The starting design is an antibody Fv modelled against a peptidase M23 domain-containing protein from Corynebacterium, where it sits across a patch of strands and their flanking loops. Every structure and binding outcome described here is computed, and none has been measured.

Target: MEHAKPVPGDVVTPYDPPAQRWLPGHRGVDLAAPIGSAVRASGDGVVHFAGMVAGTPTVSVMHADGIRTTYQPVRWSVRRGDRVRRGDVIGTLEAGQDPGLHWGALRGRDYLNPLDLLWLRPIVLKPVE

Starting design: VH: EVQLQQSGAELVRPGSSVKISCKGSGYTFTKSEMNWVKQRPGQGLEWIGQIALRYDFENYNGKFKGKATLTADKSSSTAYMQLSSLTSEDSAVYFCASELYKKNKLKAFWGQGTSVTVSS VL: DIVLTQSPASLTVSLGQRATISCRASESLEFDDMIFLHWYQQKPGQPPKLLIYRASILSSGIPARFSGSGSRTDFTLTINPVEADDVATYYCQQVFDTTRTFGGGTKLEIK

This is the structural model for those sequences.
């Protein structure tokens, strides 16, 4: 499953998962983007959730490989059940507690680093002569 | 003390419109979600829609799109619901209900209800 | 829309007994380890009052004899022991979908 960043900005808050589920941490990454920016599905899938989570507007997309991505705070423009392709607009970025877009990824109940979805090559991989 | 005060009962004719107000006090109105709920006599509860006041957007139950219009005046901490093209099916009690998450705890406050009677 | 089916539609119990009210959802109400199901109490002539949110968390000021449990699609409100003040209609509500829905209600009466 191919993924792209949901907004073009750089990581401003890295992935920092808690040692235990109840402890503090950062269960995704924050990406820089102005309020009002288009937020795009990072990969092909079906909108799993579009609604308020504890007062924060949130979109989530279920992907065919069983990964679920989450985008907040996003004023959604899609509905649960909608099919989306990578890069489709799923909403616009709203003002949150932290700057930028929170982008998360889960498989089942396990948090993942969403940057790993971008298929990162090892930096020492070079063409052979 | 948190209070949601709704406007008084309405007796209206078919085909007309009515606008119900809901004034909030004692909490941070602009950080809340204001919901509207319909209850016909002897019937259950039906969600009409909401305004997320922090973000200034609305969500409607599809059944009420075109029937209900939700607005708010943040400066007076007052939410409004307008019902249009009234029929006898719109005769009900209408509640406003505010939801606020504070320190990860949900607070829910309900108005006293506004009775709307559509008489032929 | 997500359909919530409450059972029973009415329930008669004796004071001091346990009352159990069921709510079944047509789809899972779980997202991100949260459950998007609330319980409300409504006495005649009054607005609804929040009892329990997120399936199991007791709302402020609600007696501990109220409790909620369940997961995914199957949820239970338990009142133990039942007191005279508990005569009311009880509603589950899902807030998972953008269109929120209520169950049909369960009327609790004291024998």
């Amino acid at each position: 499953m191919e993924h792209a960043k949901p907004v073009p900005g750089d990581v401003v808050t890295p992935y920092d998962p808690p040692a235990q589920r109840w402890l503090p941490g950062h269960r995704g990454v924050d990406l820089a983007a102005p309020i009002g920016s288009a937020v795009r599905a990072s990969g092909d899938g079906v909108v799993h959730f579009a609604g308020m989570v504890a007062g924060t507007p949130t979109v989530s997309v279920m992907h065919a490989d069983g990964i679920r991505t989450t985008y907040q705070p996003v004023r959604w423009s899609v509905r649960r059940g909608d099919r989306v392709r990578r890069g489709d607009v799923i909403g616009t970025l709203e003002a949150g507690q932290d700057p930028g877009l929170h982008w998360g990824a889960l498989r089942g109940r396990d948090y993942l680093n969403p940057l790993d979805l971008l298929w990162l090559r090892p930096i020492v991989l070079k063409p052979v002569e | 003390e948190v209070q949601l005060q709704q406007s008084g009962a309405e007796l209206v004719r078919p085909g007309s419109s009515v606008k119900i107000s809901c004034k909030g006090s004692g909490y941070t109105f602009t950080k809340s979600e204001m919901n509207w709920v319909k209850q016909r006599p002897g019937q259950g509860l039906e969600w009409i829609g909401q305004i997320a006041l922090r973000y200034d957007f609305e969500n409607y139950n599809g059944k009420f799109k075109g029937k209900a219009t939700l607005t708010a005046d943040k400066s007076s901490s007052t939410a409004y619901m307008q019902l249009s093209s009234l029929t006898s099916e719109d005769s009900a009690v209408y509640f406003c209900a505010s939801e606020l998450y504070k320190k990860n705890k949900l607070k829910a406050f309900w108005g006293q209800g506004t009775s709307v009677t559509v008489s032929s | 829309d997500i359909v919530l089916t409450q059972s029973p539609a009415s329930l008669t119990v004796s004071l001091g007994q346990r009352a159990t009210i069921s709510c079944r959802a047509s789809e899972s109400l779980e997202f991100d380890d949260m459950i998007f199901l609330h319980w409300y109490q409504q006495k005649p002539g009054q607005p609804p009052k929040l009892l329990i949110y997120r399936a199991s968390i007791l709302s402020s000021g609600i007696p501990a004899r109220f409790s909620g449990s369940g997961s995914r699609t199957d949820f239970t409100l338990t009142i133990n022991p039942v007191e005279a003040d508990d005569v009311a209609t009880y509603y589950c509500q899902q807030v998972f979908d953008t269109t929120r829905t209520f169950g049909g209600g369960t009327k609790l009466e004291i024998k």

Numbering runs sequentially along each chain. Binder residues are marked VH or VL, and unmarked residues belong to the target.

On one side, CDR-H2 lies against Met52, Pro57, Arg75 and Trp76, while CDR-H3 reaches Ala54. On the other, phenylalanines from CDR-L1 and CDR-L3 gather around Phe49. Salt bridges border this nonpolar center, joining VL Asp33 to Arg21 and Arg109, and VL Glu27 and VL Asp97 to Arg80. This design is the first baseline.

## Mutant 1: Three aromatic positions

VH Y55L replaces a tyrosine that rests on Met52, Pro57 and Glu94 and hydrogen-bonds to the Gly55 backbone. VL F36M and VL F96L remove rings from Phe49, the latter also from Arg80.

The modelled interaction gets much weaker. VH Leu55 finds Arg75 and Trp76 but leaves Met52 and Gly55, VL Met36 turns to Val53, and VL Leu96 only grazes Phe49. Thinner packing around Phe49 is a plausible cause, though the three effects cannot be separated.

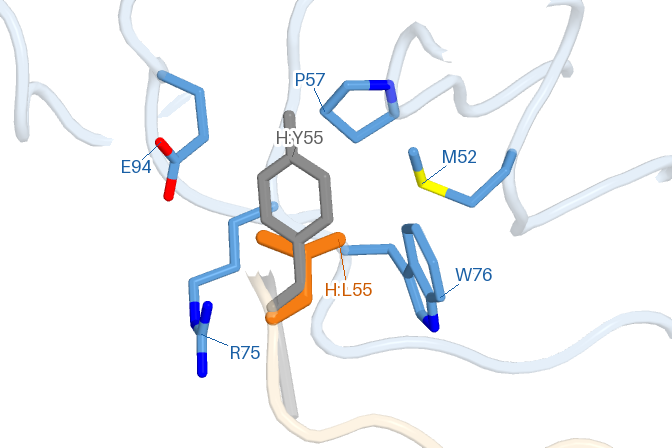
VH Y55L near Met52, Pro57, Arg75, Trp76 and Glu94, with the old binder overlaid on the new pose (old side chain gray, new one orange, target residues blue). Each close-up shows one of several predicted models, with close polar atoms joined by dashes; some don't hold up in repeat predictions, and the text doesn't count them.

## Mutant 2: An acid in CDR-L1

VL D32E lengthens an aspartate that only brushes Arg68, Leu106 and Tyr111.

The mutant scores level with the baseline and is not kept. VL Glu32 hydrogen-bonds to Thr70 and leans on Leu106, while VL Phe31 loses Arg68. These changes may cancel.

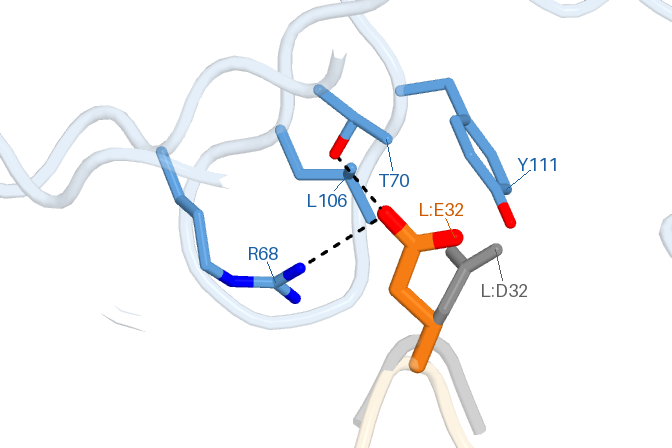
VL D32E with Arg68, Thr70, Leu106 and Tyr111.

## Mutant 3: Polar side chains for rings

VH Y55E and VH F57T replace the rings that together cover Met52, Pro57, Arg75, Trp76 and Glu94. VL F31S replaces one nestled among His48, Phe49, Val53, Thr58, Ser60 and Arg68.

By the model, this mutant is far less likely to bind, and it has no reliable pose from which to read contacts. Stripping nonpolar surface from both chains probably leaves too little to anchor the Fv.

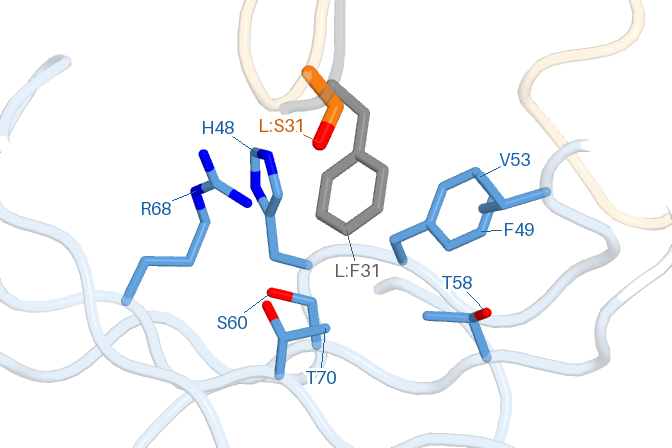
VL F31S overlaid on the earlier design's pose, near His48, Phe49, Val53 and Arg68.

## Mutant 4: The CDR-H3 tyrosine

VH Y101W changes a ring that lies against Ala54.

The result is a predicted gain, and the mutant becomes the baseline. VH Trp101 has the same partner, so the contacts alone do not explain the difference. The broader indole may cover this small loop residue more fully.

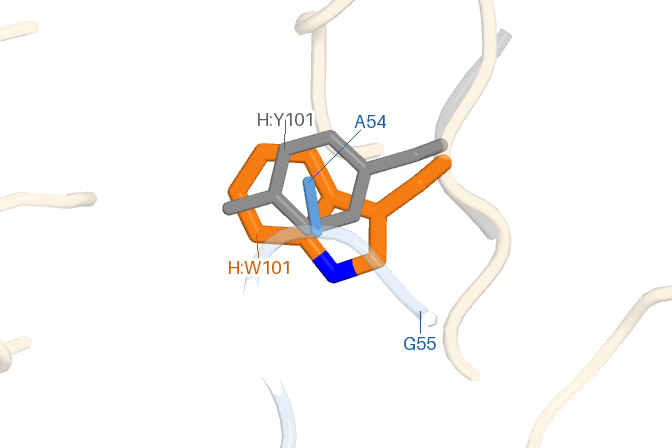
VH Y101W with Ala54 and Gly55.

## Mutant 5: CDR-H2 and the base of CDR-H3

VH F57M alters the residue on Pro57, Arg75 and Trp76. It comes with VH K107R and VH A108L, at positions without lasting target contact.

The combination is computed to be favorable, and all three mutations are carried forward. VH Met57 keeps the partners of the ring it replaces, while the other two residues stay off the target. Better fit or an indirect effect on CDR-H3 is possible, but no single mutation can be credited.

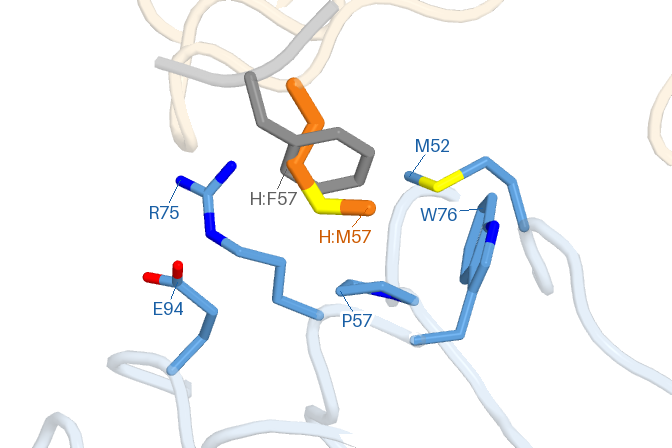
VH F57M with Met52, Pro57, Arg75, Trp76 and Glu94.

## Mutant 6: Two tyrosines and a glutamate

VH M57Y changes the methionine on Pro57, Arg75 and Trp76. VL F31E puts a charge in place of the ring beside His48, Phe49 and Val53, and VL D32Y replaces the lightly engaged aspartate.

A large predicted loss follows, despite new polar contacts. VH Tyr57 hydrogen-bonds to Trp76, VL Glu31 pairs with Arg68, and VL Tyr32 makes a backbone hydrogen bond with Tyr111. However, position 31 of VL gives up its packing, and VL Phe36 leaves Phe49. The polar bonds apparently cannot repay that cost.

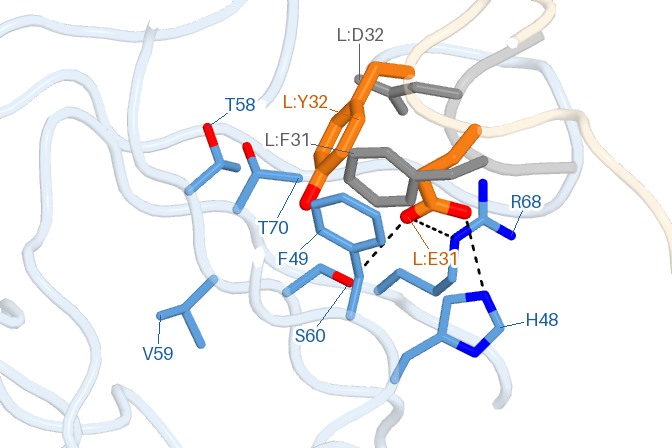
VL F31E and VL D32Y near His48, Phe49, Ser60, Arg68 and Thr70.

## Mutant 7: A ring and two longer acids

VH M57F restores the original ring at Pro57, Arg75 and Trp76. VL D32E extends the acid near Leu106, and VL D33E extends the one bridging Arg21 and Arg109.

Predicted binding is essentially unchanged, so the baseline stands. VH Phe57 packs as methionine does, VL Glu32 reaches Thr70, and VL Glu33 holds Arg109 but not Arg21. Preserving nonpolar and acidic character seems sufficient here, which also cautions against crediting methionine for the gain in mutant 5.

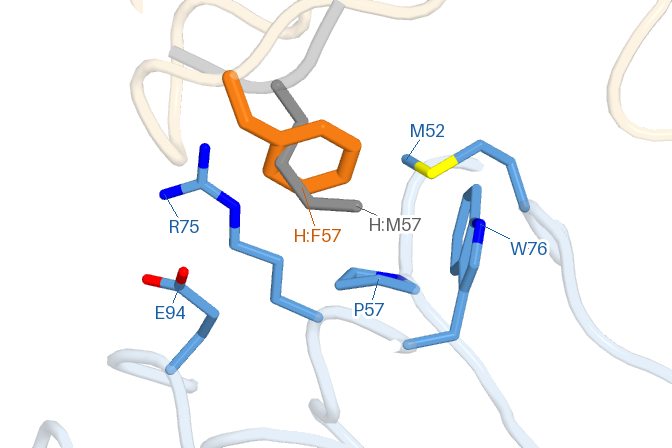
VH M57F with Met52, Pro57, Arg75, Trp76 and Glu94.

## Mutant 8: Basic residues in CDR-H2

VH Y55R and VH M57K replace the pair spanning Met52, Pro57, Arg75, Trp76 and Glu94. VL F36V shortens a residue now touching Phe49 and Val53.

This mutant scores far below the baseline. The pose shifts, VH Arg55 retains only Met52, and VH Lys57 and VL Val36 have no stable partners. VL Glu27 also parts from Arg80. Lost packing and positive charge near Arg75 may both contribute.

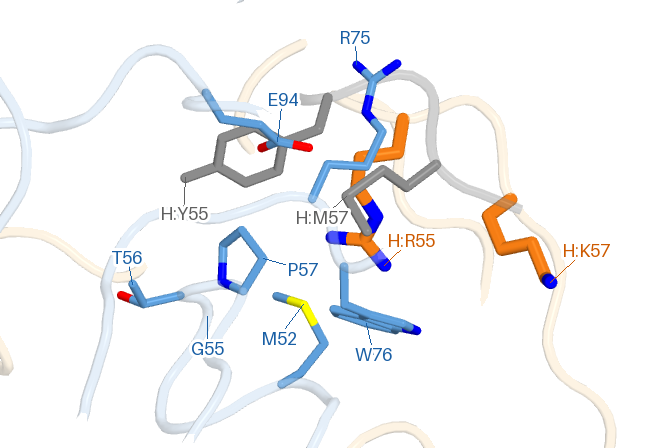
VH Y55R and VH M57K near Met52, Pro57, Arg75, Trp76 and Glu94.

## Mutant 9: The CDR-L3 threonine

VL T98H replaces a threonine resting on Trp76.

The modelled interaction is about as strong as before, and the mutation is dropped. VL His98 lies against Arg79 instead, apparently trading one peripheral contact for another of similar worth.

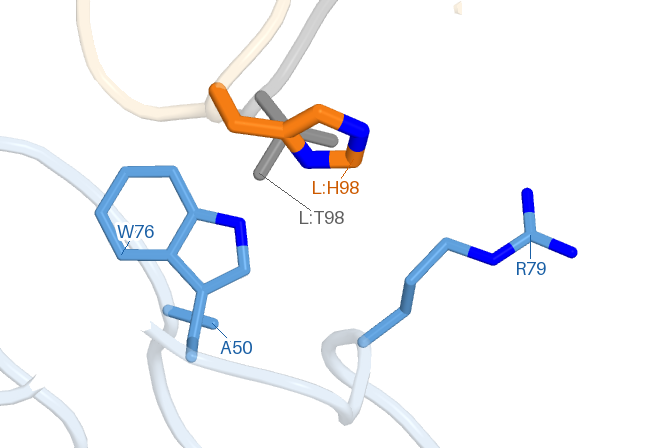
VL T98H with Ala50, Trp76 and Arg79.

## Mutant 10: Charge changes in VL

VL E30I removes an acid that skims His48, and VL D33I removes the partner of Arg21 and Arg109. VL F96R replaces the ring on Phe49 and Arg80.

The set is computed to be unfavorable. VL Ile30 makes no lasting contact, VL Ile33 moves to Arg27 and Tyr111, and VL Arg96 hydrogen-bonds to His48. The bridge from VL Glu27 to Arg80 disappears, and VL Arg72 ends up near Arg109. A more positive VL probably suits this arginine-rich surface poorly.

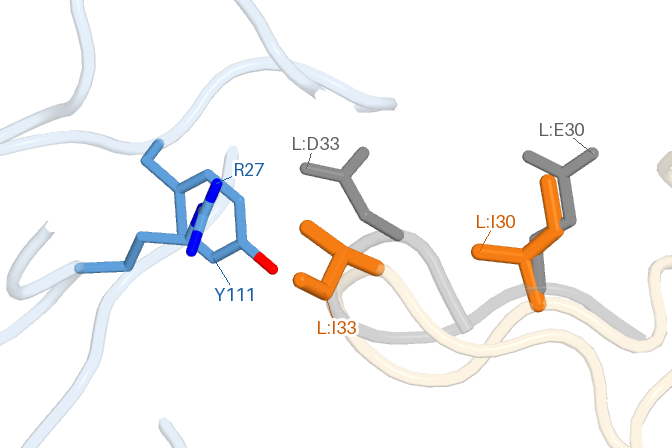
VL D33I and VL E30I, with Arg27 and Tyr111 drawn and the old binder overlaid on the new pose.

## Mutant 11: Side-chain size in VL

VL F31L trims the ring among His48, Phe49, Val53, Thr58, Ser60 and Arg68. VL L37F changes a residue with no stable target contact, and VL R100Y one that just reaches Met52.

The model rates this mutant more likely to bind, and it becomes the baseline. VL Leu31 keeps only Phe49 and Arg68, while VL Asp32 settles against Leu106. VL Phe37 stays off the target, and VL Tyr100 still only skims Met52. Leucine evidently can fill this site, and losing a positive charge may help, but the contacts do not reveal which mutation matters.

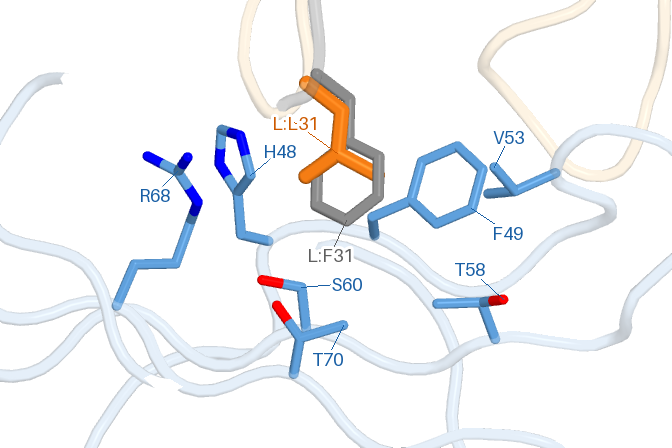
VL F31L near His48, Phe49, Val53, Ser60 and Arg68.

## Mutant 12: Positions at the margin

VH E58I and VL T99P alter residues without lasting target contact. VH N104D changes one that grazes Ala54.

There is no clear predicted gain or loss, and the baseline stays. The new residues remain just as peripheral, which probably explains the result, although VL Asp97 adds packing against Arg80.

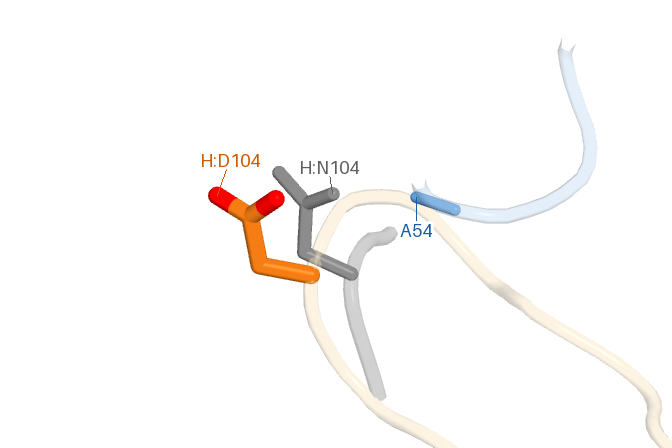
VH N104D with Ala54.

## Mutant 13: The CDR-H2 glutamate

VH E58I now appears alone, replacing a glutamate that has no steady partner on the target.

It scores about the same as the baseline and is not retained. VH Ile58 finds no partner either, suggesting that this position contributes little to recognition.

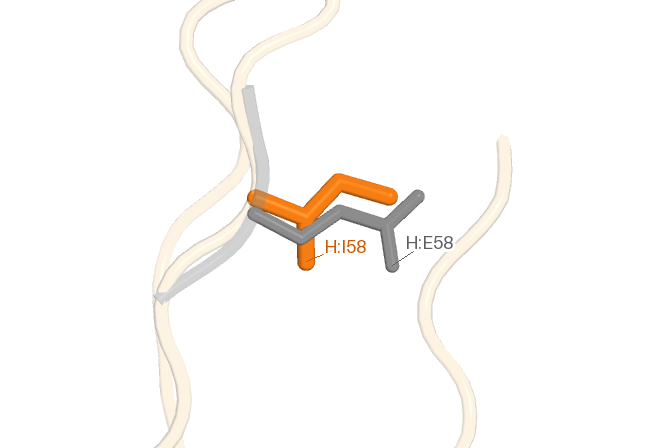
VH E58I, with no target residue close enough to be drawn.

## Mutant 14: CDR-L3 and a CDR-H2 acid

VH D56E extends an aspartate now only brushing Arg75. VL F96R again replaces the ring on Phe49 and Arg80, and VL Y100V shortens the residue near Met52.

The modelled interaction weakens sharply, and the baseline is retained. VH Glu56 stays marginal, and VL Val100 loses touch with the target. VL Arg96 hydrogen-bonds to His48 but leaves Phe49 and sits close to Arg80. Lost packing and repulsion are likely causes, consistent with mutant 10, although VL F96R is never tested alone.

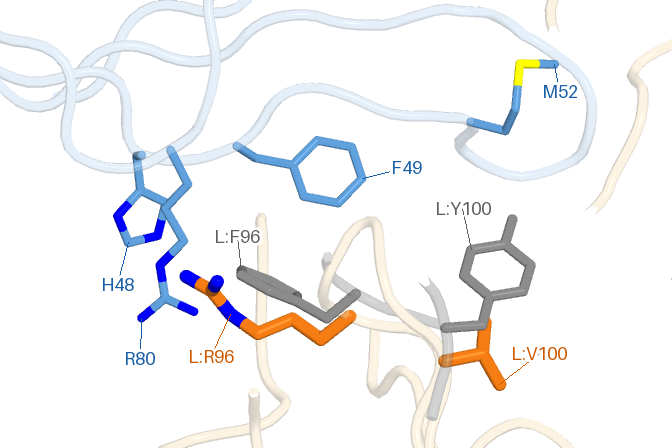
VL F96R and VL Y100V with His48, Phe49, Met52 and Arg80.

## The resulting design

Mutant 11 is the best overall. It carries VH F57M, Y101W, K107R and A108L together with VL F31L, L37F and R100Y. It scores far above the starting design, and its interface is predicted with confidence.

Final design: VH: EVQLQQSGAELVRPGSSVKISCKGSGYTFTKSEMNWVKQRPGQGLEWIGQIALRYDMENYNGKFKGKATLTADKSSSTAYMQLSSLTSEDSAVYFCASELWKKNKLRLFWGQGTSVTVSS VL: DIVLTQSPASLTVSLGQRATISCRASESLELDDMIFFHWYQQKPGQPPKLLIYRASILSSGIPARFSGSGSRTDFTLTINPVEADDVATYYCQQVFDTTYTFGGGTKLEIK

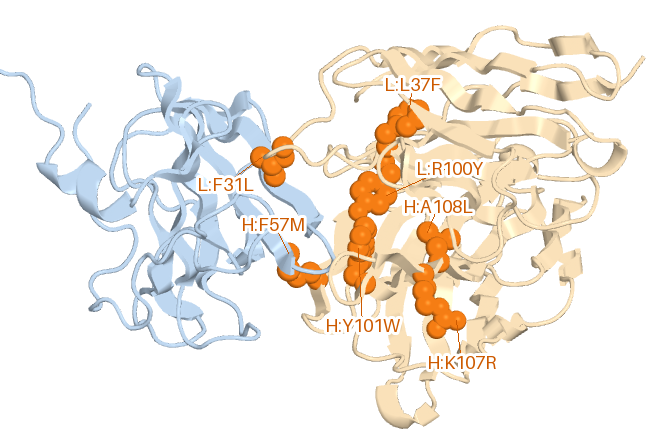
The whole final complex, with the target pale blue, the binder pale orange and side chains that differ from the start as orange spheres.

## What the target asks of a binder

The predictions favor nonpolar packing from both chains. Around Phe49, that means leucine or phenylalanine at VL 31 and phenylalanines at VL 36 and VL 96, with VL Met34 on Val53. Around Pro57, it means tyrosine at VH 55 and methionine or phenylalanine at VH 57, which also covers Arg75 and Trp76. Tryptophan at VH 101, over Ala54, is the only predicted gain traced to a single mutation.

At the border, the predictions favor acids facing the target's arginines: VL Glu27 and VL Asp97 at Arg80, VL Asp33 at Arg21 and Arg109, and VL Asp32 at Arg68. VH 58 and VL 98 tolerate the replacements tried.

The changes to avoid are small polar or charged residues at the main packing positions, and positive charge near Arg75 or Arg80. This evidence comes from combined mutations, but in those models new hydrogen bonds and salt bridges do not make up for disrupted packing.